User: What is the target, and where does the antibody sit on it?

Advisor: It is an Hpt domain-containing protein from Aliikangiella, possibly just one domain of it. The antibody Fv covers a mostly helical site, where hydrophobic side chains lie among acidic ones. All structures and binding changes here are computer predictions, not measurements.

User: Here are the sequences, with each chain numbered sequentially.

Target: MSELLDEQVVNELKDIMGDDLGVLMETFITDSHDKINELESIIYGADNDAIRRLAHSLKGSSKNIGANQLADKCERLEHDARNEKLGDRQAYFDAICESFDLTKTGIEGLLQS

Starting antibody: VH: QVQLVQSGAEVKKPGSSVKVSCKASGGTVDSSGFSWVRQAPGQGLEWMGWILRKSGVTNYAQKFQGRVIITADESSNTAYMELNSLKSEDTAVYYCAKIFRDSDGSSSSSSNLALDIWGQGTMVTVSS VL: DIVLTQTPLSLPVSLGDQASISCRSSQSVVYSSGINALHWYLQKPGQSPKLLIYKVSNRFSGVPDRFSGSGSGTDFTLKISRVEAEDLGVYFCSQLDYTLALTFGAGTKLELK

This is the structural model for those sequences.
């Protein structure tokens, strides 16, 4: 699945959340934006464990709403931070921002329908 | 009506693992998810996690993160909960429960993860 | 994590009494309907829990109308207008948070004097 949101996850969430799916998705956007701003402030720093924890957190929330591409980017950052193998830090950050923007577009499209 | 039938009681040694099954039968399974809840003797209910049955997406309580694995087999309508690195404080009855789907015919219905049908429970005893 | 505090922990009654059980949440969780994601369960001795009330005040199918739920924000109440023998057992409140995690209160035991 390379789509903006995993349709099966979204459909199953709709089954259990009904009309409240919109609240969940808007909360995800707001919380994820804040986490990405925090990541920007620490991504070039020396605290790999802080980077790992933040990536882990964003990965988890992304998986829960079916944002598989964003979750995959977060998992890569988490893995490399855990193993102290962070390479091009700008590349990690740019990939997460790009995937988040695509995810936001997918959520906006879902909520307009 | 749907029934949830769980596997039988187990006695385990500390440090081992347990895997409890929960089979949905006796009707049309229309729920998207199952939740696992445990209850230690004389204690209250403790949520462990849920699973979406088709996608396999899980959400775990922070207390059990890293020790619990919840899976589902859509073809057999069975959910599983595996708890690793068992300790004596893991002695409890383990319940599976179905996420309630309000069946008024609207796809927008929501119970906000209320749990309407519960299995009979599986006693897991951890002792040396 | 949300903490649900139930009071009292034990509620001795006579049959025919009105009973009132409180659940206080550390965090208000409100979805698109403006209704909190708070539920009530009864566990009779030797049995699995059963759903009584979902989303504050909605009686689950088959639940007698002597059970009512109310509240908003962080304070919620379950009332039984006339306690019957089959109502004895332990009552749990439960709340869904914005991460789709569930929490249970510690329970209130409704028992004969």
């Amino acid at each position: 699945m390379s789509e903006l949101l995993d349709e099966q996850v979204v459909n199953e969430l709709k089954d259990i959340m009904g009309d409240d799916l919109g609240v969940l998705m808007e909360t995800f956007i707001t919380d994820s934006h804040d986490k990405i701003n925090e990541l920007e402030s620490i991504i070039y720093g020396a605290d790999n464990d802080a980077i790992r924890r933040l990536a882990h957190s964003l990965k988890g929330s992304s998986k829960n709403i079916g944002a598989n591409q964003l979750a995959d980017k977060c998992e890569r950052l988490e893995h490399d931070a855990r193993n102290e193998k962070l390479g091009d830090r700008q590349a990690y950050f740019d990939a997460i921002c790009e995937s988040f923007d695509l995810t936001k577009t997918g959520i906006e499209g879902l909520l307009q329908s | 009506q749907v029934q949830l039938v769980q596997s039988g009681a187990e006695v385990k040694k500390p440090g081992s693992s347990v895997k409890v099954s929960c089979k949905a039968s006796g009707g049309t399974v229309d729920s998207s998810g199952f939740s696992w809840v445990r209850q230690a003797p004389g204690q209250g209910l403790e949520w462990m996690g849920w699973i979406l049955r088709k996608s396999g997406v899980t959400n775990y309580a922070q207390k059990f993160q890293g020790r619990v694995i919840i899976t589902a087999d859509e073809s057999s309508n069975t959910a599983y909960m595996e708890l690793n690195s068992l300790k004596s404080e893991d002695t409890a009855v383990y319940y599976c429960a179905k996420i309630f789907r309000d069946s008024d015919g609207s796809s927008s219905s929501s119970s906000n993860l209320a749990l309407d049908i519960w299995g009979q429970g599986t006693m897991v005893t951890v002792s040396s | 994590d949300i903490v649900l505090t139930q009071t009292p922990l034990s509620l001795p009654v006579s049959l025919g009494d009105q009973a009132s059980i409180s659940c206080r949440s550390s965090q208000s969780v409100v979805y698109s309907s403006g209704i909190n994601a708070l539920h009530w369960y009864l566990q009779k001795p030797g049995q699995s829990p059963k759903l009584l009330i979902y989303k504050v005040s909605n009686r689950f199918s088959g639940v007698p109308d002597r059970f009512s739920g109310s509240g908003s924000g962080t304070d919620f109440t379950l009332k039984i207008s006339r306690v019957e023998a089959e109502d004895l057992g332990v009552y749990f409140c439960s709340q869904l948070d914005y991460t789709l995690a569930l929490t249970f209160g510690a329970g209130t035991k409704l028992e004969l004097k």

Take heavy-chain S32N/S55R with light-chain L96I/L100A. S32 contacts target E12 and D15, S55 hydrogen-bonds to E12, L100 rests against M17 and L24, and L96 has no steady partner. Is this design predicted to outperform the start?

Advisor: No, it is predicted to underperform. R55 forms a salt bridge with target D6, but loses serine's side-chain hydrogen bond to E12. N32 and A100 only graze the target. Those losses probably outweigh the new charge pair, though no mutation is isolated.

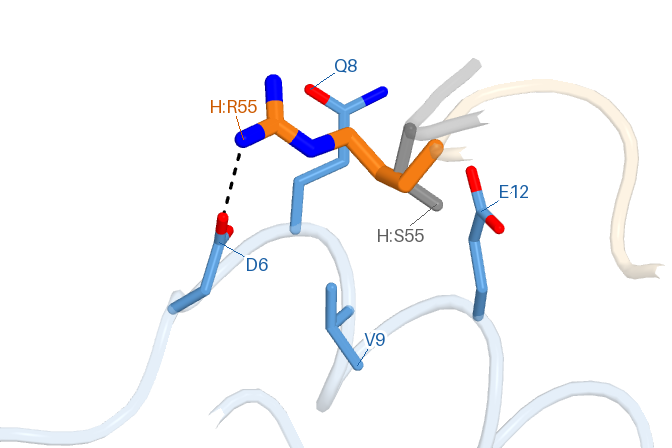
Heavy-chain S55R beside target D6, Q8, V9 and E12, with the old side chain gray, the new one orange and target residues blue. In every panel, a dashed line is a polar contact in that particular model; the text goes by what most predictions agree on, which may be fewer bonds.

User: Could heavy-chain S107G with light-chain Y31W boost predicted binding? S107 brushes target G18, while Y31 lies against M17, D20 and V23.

Advisor: Yes, it likely does, and this becomes the running best. W31 keeps those contacts and reaches target L24, while heavy-chain N112 gains a backbone hydrogen bond to I16. The larger ring may cover the hydrophobic patch better, or glycine may help the heavy-chain loop settle.

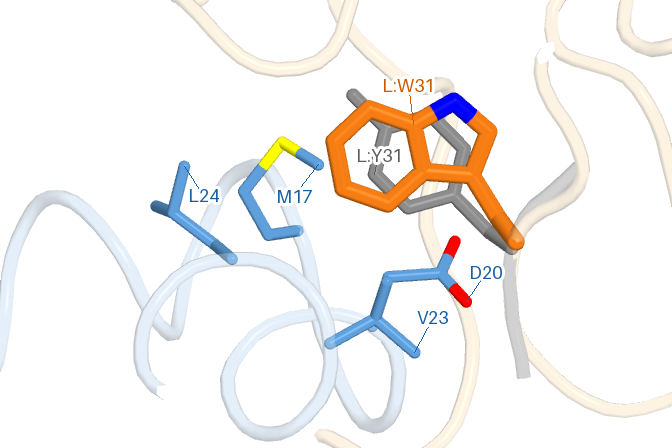
Light-chain Y31W with target M17, D20, V23 and L24.

User: Where does heavy-chain R53K/K54P/S111N with light-chain V30I stand against the running best? R53 and K54 make backbone hydrogen bonds to target E12, and K54 also leans on Q8 and E12. S111 grazes I16, and V30 grazes V23.

Advisor: Level in the prediction, so the running best stays. Both backbone bonds disappear, as expected at position 54, since proline has no amide hydrogen. P54 keeps the packing, however, and heavy-chain S110 gains a hydrogen bond to target D20, which may compensate.

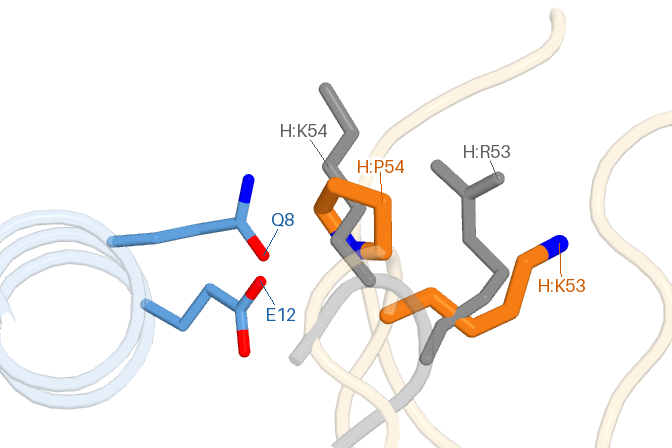
Heavy-chain K54P/R53K beside target Q8 and E12.

User: Heavy-chain R101 forms a salt bridge with target D15, and light-chain Y98 covers V23 and T27. With R101Y/Y98N, is predicted binding stronger or weaker?

Advisor: Weaker. Y101 touches target D15 without pairing with its charge, and N98 only skims T27 and D31. Either change could be responsible.

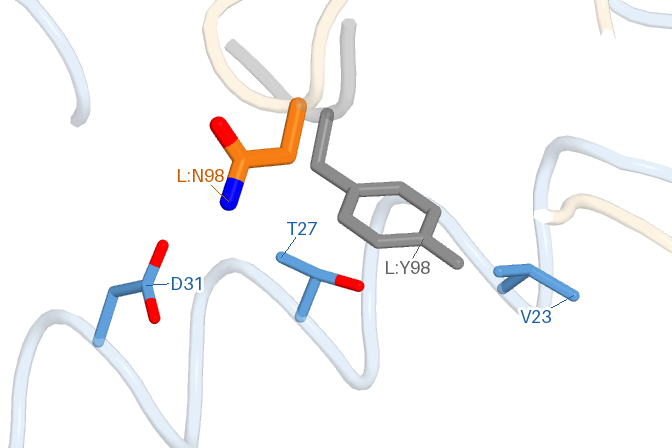
Light-chain Y98N near target V23, T27 and D31.

User: Does heavy-chain S55N with light-chain V30A beat the running best in the model? S55 hydrogen-bonds to target Q8 and E12 and touches V9, whereas V30 hardly reaches V23.

Advisor: No, it is predicted to do far worse. N55 retains only the V9 contact, and its heavy-chain neighbours lose contacts with target Q8, E12 and L13. Because V30 is peripheral, the likelier explanation is that asparagine disrupts a snug hydrogen-bonding turn.

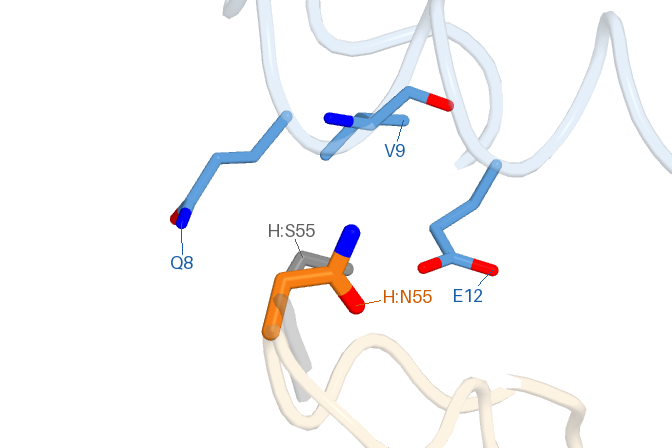
Heavy-chain S55N with target Q8, V9 and E12.

User: Might heavy-chain R53S/K54G/N112G with light-chain W31Y raise predicted binding? R53 and K54 hold target E12 through their backbones, N112 hydrogen-bonds to I16 and D20, and W31 spans M17, D20, V23 and L24.

Advisor: No, it likely reduces binding sharply. S53 and G112 lose their hydrogen bonds, G54 keeps backbone bonding without the packing, and Y31 falls short of target L24. The added glycines may also loosen both heavy-chain loops.

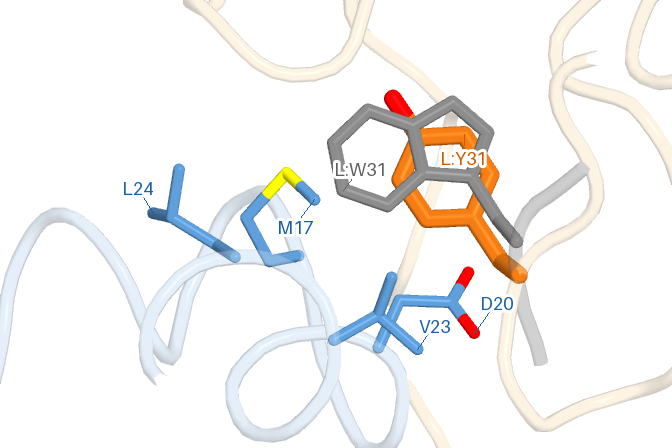
Light-chain W31Y against target M17, D20, V23 and L24.

User: How does heavy-chain K54S with light-chain T99Q compare? K54 contacts target Q8 and E12, and T99 just brushes N64.

Advisor: It is predicted to be level with the running best, which stays. S54 hydrogen-bonds to target Q8 and E12, and Q99 to D31. New polar contacts may bring little when they merely replace bonds to water.

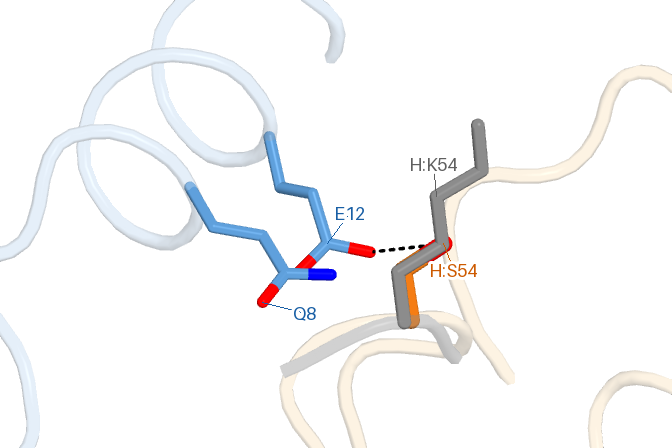
Heavy-chain K54S beside target Q8 and E12.

User: Stronger or weaker for heavy-chain S32T/L52G/S109P? L52 sits against target E12 and L13, S32 grazes E12 and I16, and S109 grazes G18.

Advisor: Weaker, by prediction. G52 loses target L13, T32 has no steady contact, and P109 only brushes D15. Removing leucine plausibly leaves a gap over hydrophobic surface, although the proline could also distort its loop.

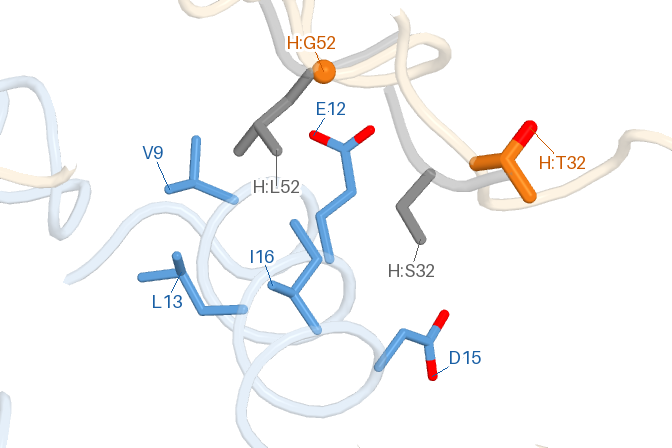
Heavy-chain L52G/S32T with target V9, E12, L13, D15 and I16.

User: Is heavy-chain K54S/R101N expected to outperform the running best? It changes the lysine beside target Q8 and E12 and the arginine paired with D15.

Advisor: No, predicted performance is on par, and neither mutation is kept. S54 preserves the backbone bond to target E12, and N101 rests against D15. The salt bridge thus looks dispensable, at least alongside K54S.

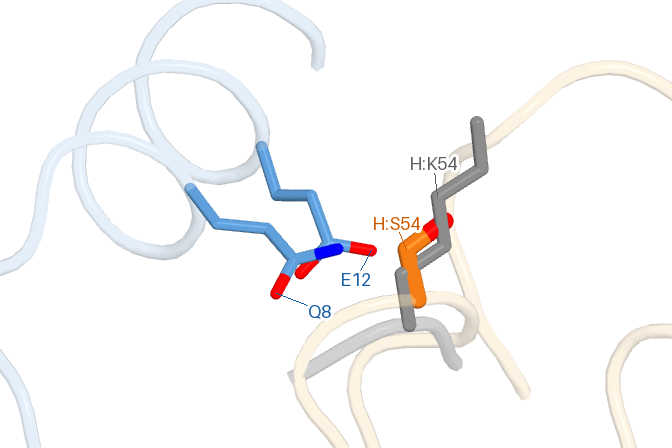
Heavy-chain K54S near target Q8 and E12.

User: Could heavy-chain L113F with light-chain W31Y/Y98S strengthen modelled binding? L113 touches target I16, W31 covers M17, D20, V23 and L24, and Y98 meets V23 and T27.

Advisor: Yes, it likely does, making this the running best. F113 contacts both target I16 and M17, and neighbouring heavy-chain S111 gains a backbone bond to I16. Y31 and S98 cover less than their predecessors, so better hydrophobic filling by phenylalanine is the likeliest reason. Neither light-chain W31 nor Y98 appears essential.

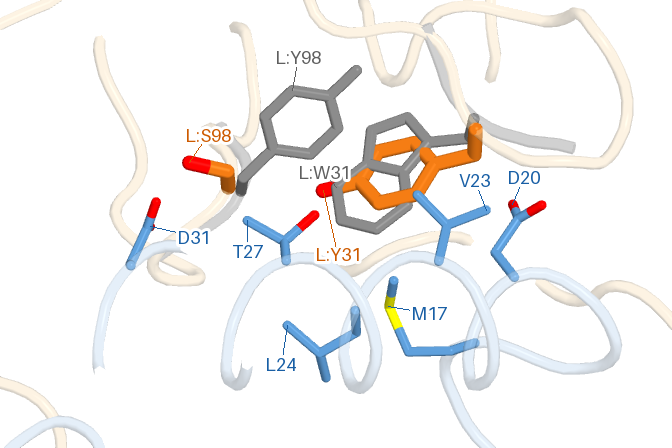
Light-chain W31Y/Y98S with target M17, D20, V23, L24, T27 and D31.

User: Where does heavy-chain G107D/N112D with light-chain S33A/A101T stand? N112 hydrogen-bonds to target I16 and D20 and touches M17. S33 also bonds to D20, while G107 and A101 have no steady partners.

Advisor: Ahead in the prediction, so it becomes the running best. D112 keeps the backbone bond to target I16, and light-chain S32 gains contact with D19. Yet A33 loses its bonds, and D112 puts a negative charge near target D20, normally an unfavourable pairing. The contacts do not explain this gain.

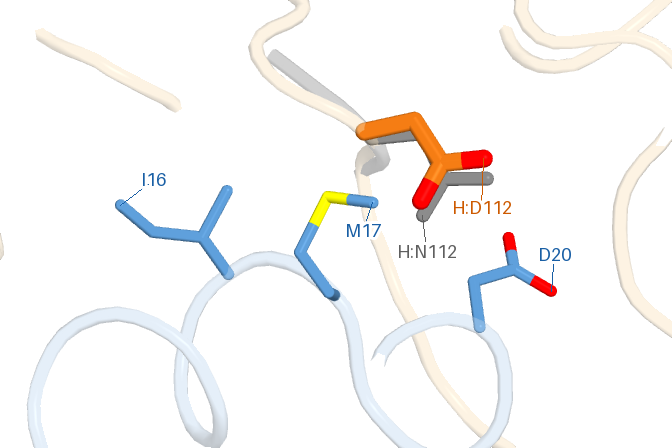
Heavy-chain N112D beside target I16, M17 and D20.

User: Heavy-chain S55 hydrogen-bonds to target Q8 and E12, heavy-chain S110 to the M17 backbone, and light-chain S32 to D19 and D20. Is predicted binding stronger or weaker with S55R/S110Y/S32W?

Advisor: Much weaker. The model cannot place this antibody reliably, so its contacts are unknown. Bulky replacements probably cannot fit where serines approach the target so closely, but the blame cannot be divided.

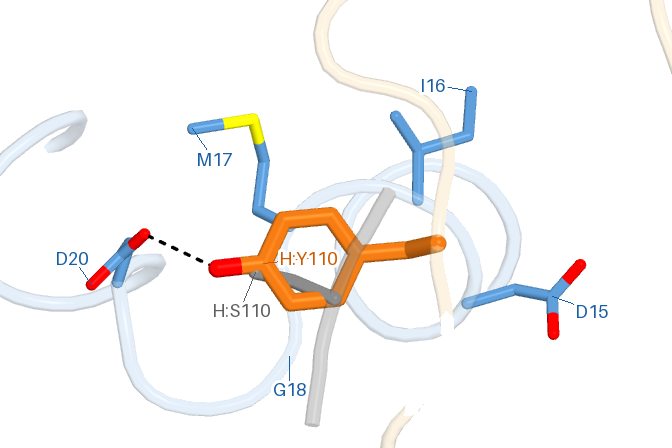
Heavy-chain S110Y with target D15, I16, M17, G18 and D20.

User: Does heavy-chain R53T/D107S/F113G surpass the running best in the model? R53 makes a backbone bond to target E12, D107 skims G18 and D19, and F113 now nestles against L13, I16 and M17.

Advisor: No, it is predicted to underperform. T53 and S107 keep their predecessors' contacts, but G113 only grazes target I16, and light-chain L100 loses M17. That points to the missing phenyl ring as the main cost.

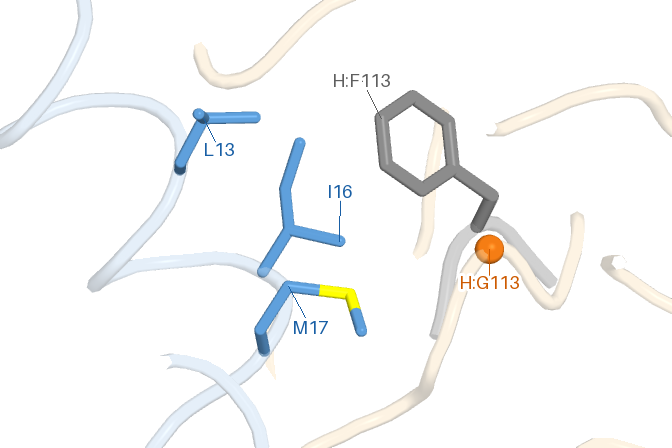
Heavy-chain F113G facing target L13, I16 and M17.

User: Could heavy-chain S55T/N59P/R101Y/D107T boost predicted binding? S55 bonds to target Q8 and E12, N59 touches N64, R101 pairs with D15, and D107 brushes G18 and D19.

Advisor: No, it likely reduces binding. T55 keeps its bonds to target E12 but not Q8, and heavy-chain R53 loses its bond to E12. P59 still touches N64, Y101 gives up the salt bridge, and T107 has no steady contact. Threonine's extra methyl may shift the turn, though R101Y has also accompanied an earlier predicted drop.

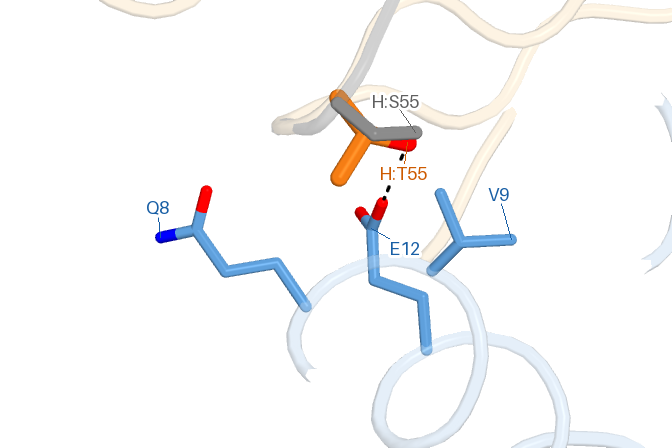
Heavy-chain S55T with target Q8, V9 and E12.

User: Which design is best overall?

Advisor: The one carrying heavy-chain S107D/N112D/L113F and light-chain S33A/Y98S/A101T, with light-chain position 31 back to tyrosine. It is predicted to bind far better than the start, with a confidently modelled interface.

Its sequence: VH: QVQLVQSGAEVKKPGSSVKVSCKASGGTVDSSGFSWVRQAPGQGLEWMGWILRKSGVTNYAQKFQGRVIITADESSNTAYMELNSLKSEDTAVYYCAKIFRDSDGSDSSSSDFALDIWGQGTMVTVSS VL: DIVLTQTPLSLPVSLGDQASISCRSSQSVVYSAGINALHWYLQKPGQSPKLLIYKVSNRFSGVPDRFSGSGSGTDFTLKISRVEAEDLGVYFCSQLDSTLTLTFGAGTKLELK

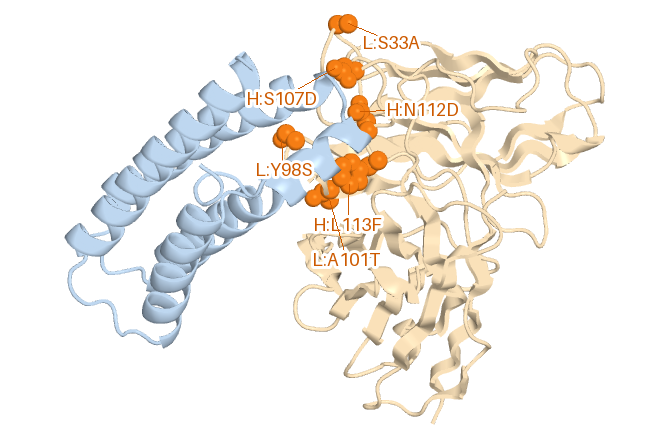
The final complex, with the target pale blue, the antibody pale orange and side chains that differ from the start as orange spheres.

User: What does this target want from a binder?

Advisor: The predictions favor hydrophobic cover over target L13, I16, M17, V23 and L24. That comes from heavy-chain L52, I99 and F113, light-chain L100, and an aromatic ring at light-chain 31.

Around that patch, they favor small hydrogen-bonding residues: heavy-chain S55 at target Q8 and E12, heavy-chain S110 at the M17 backbone, and light-chain S32 at D19 and D20. Heavy-chain 111 and 112 add backbone bonds to target I16. Heavy-chain 54 tolerates several side chains, and salt bridges to this acidic site seem less decisive than fit.

They argue against enlarging those serines, shrinking heavy-chain L52, heavy-chain F113 or light-chain L100, and putting tyrosine at heavy-chain 101. Since mutations always come in groups here, each of these preferences remains an inference.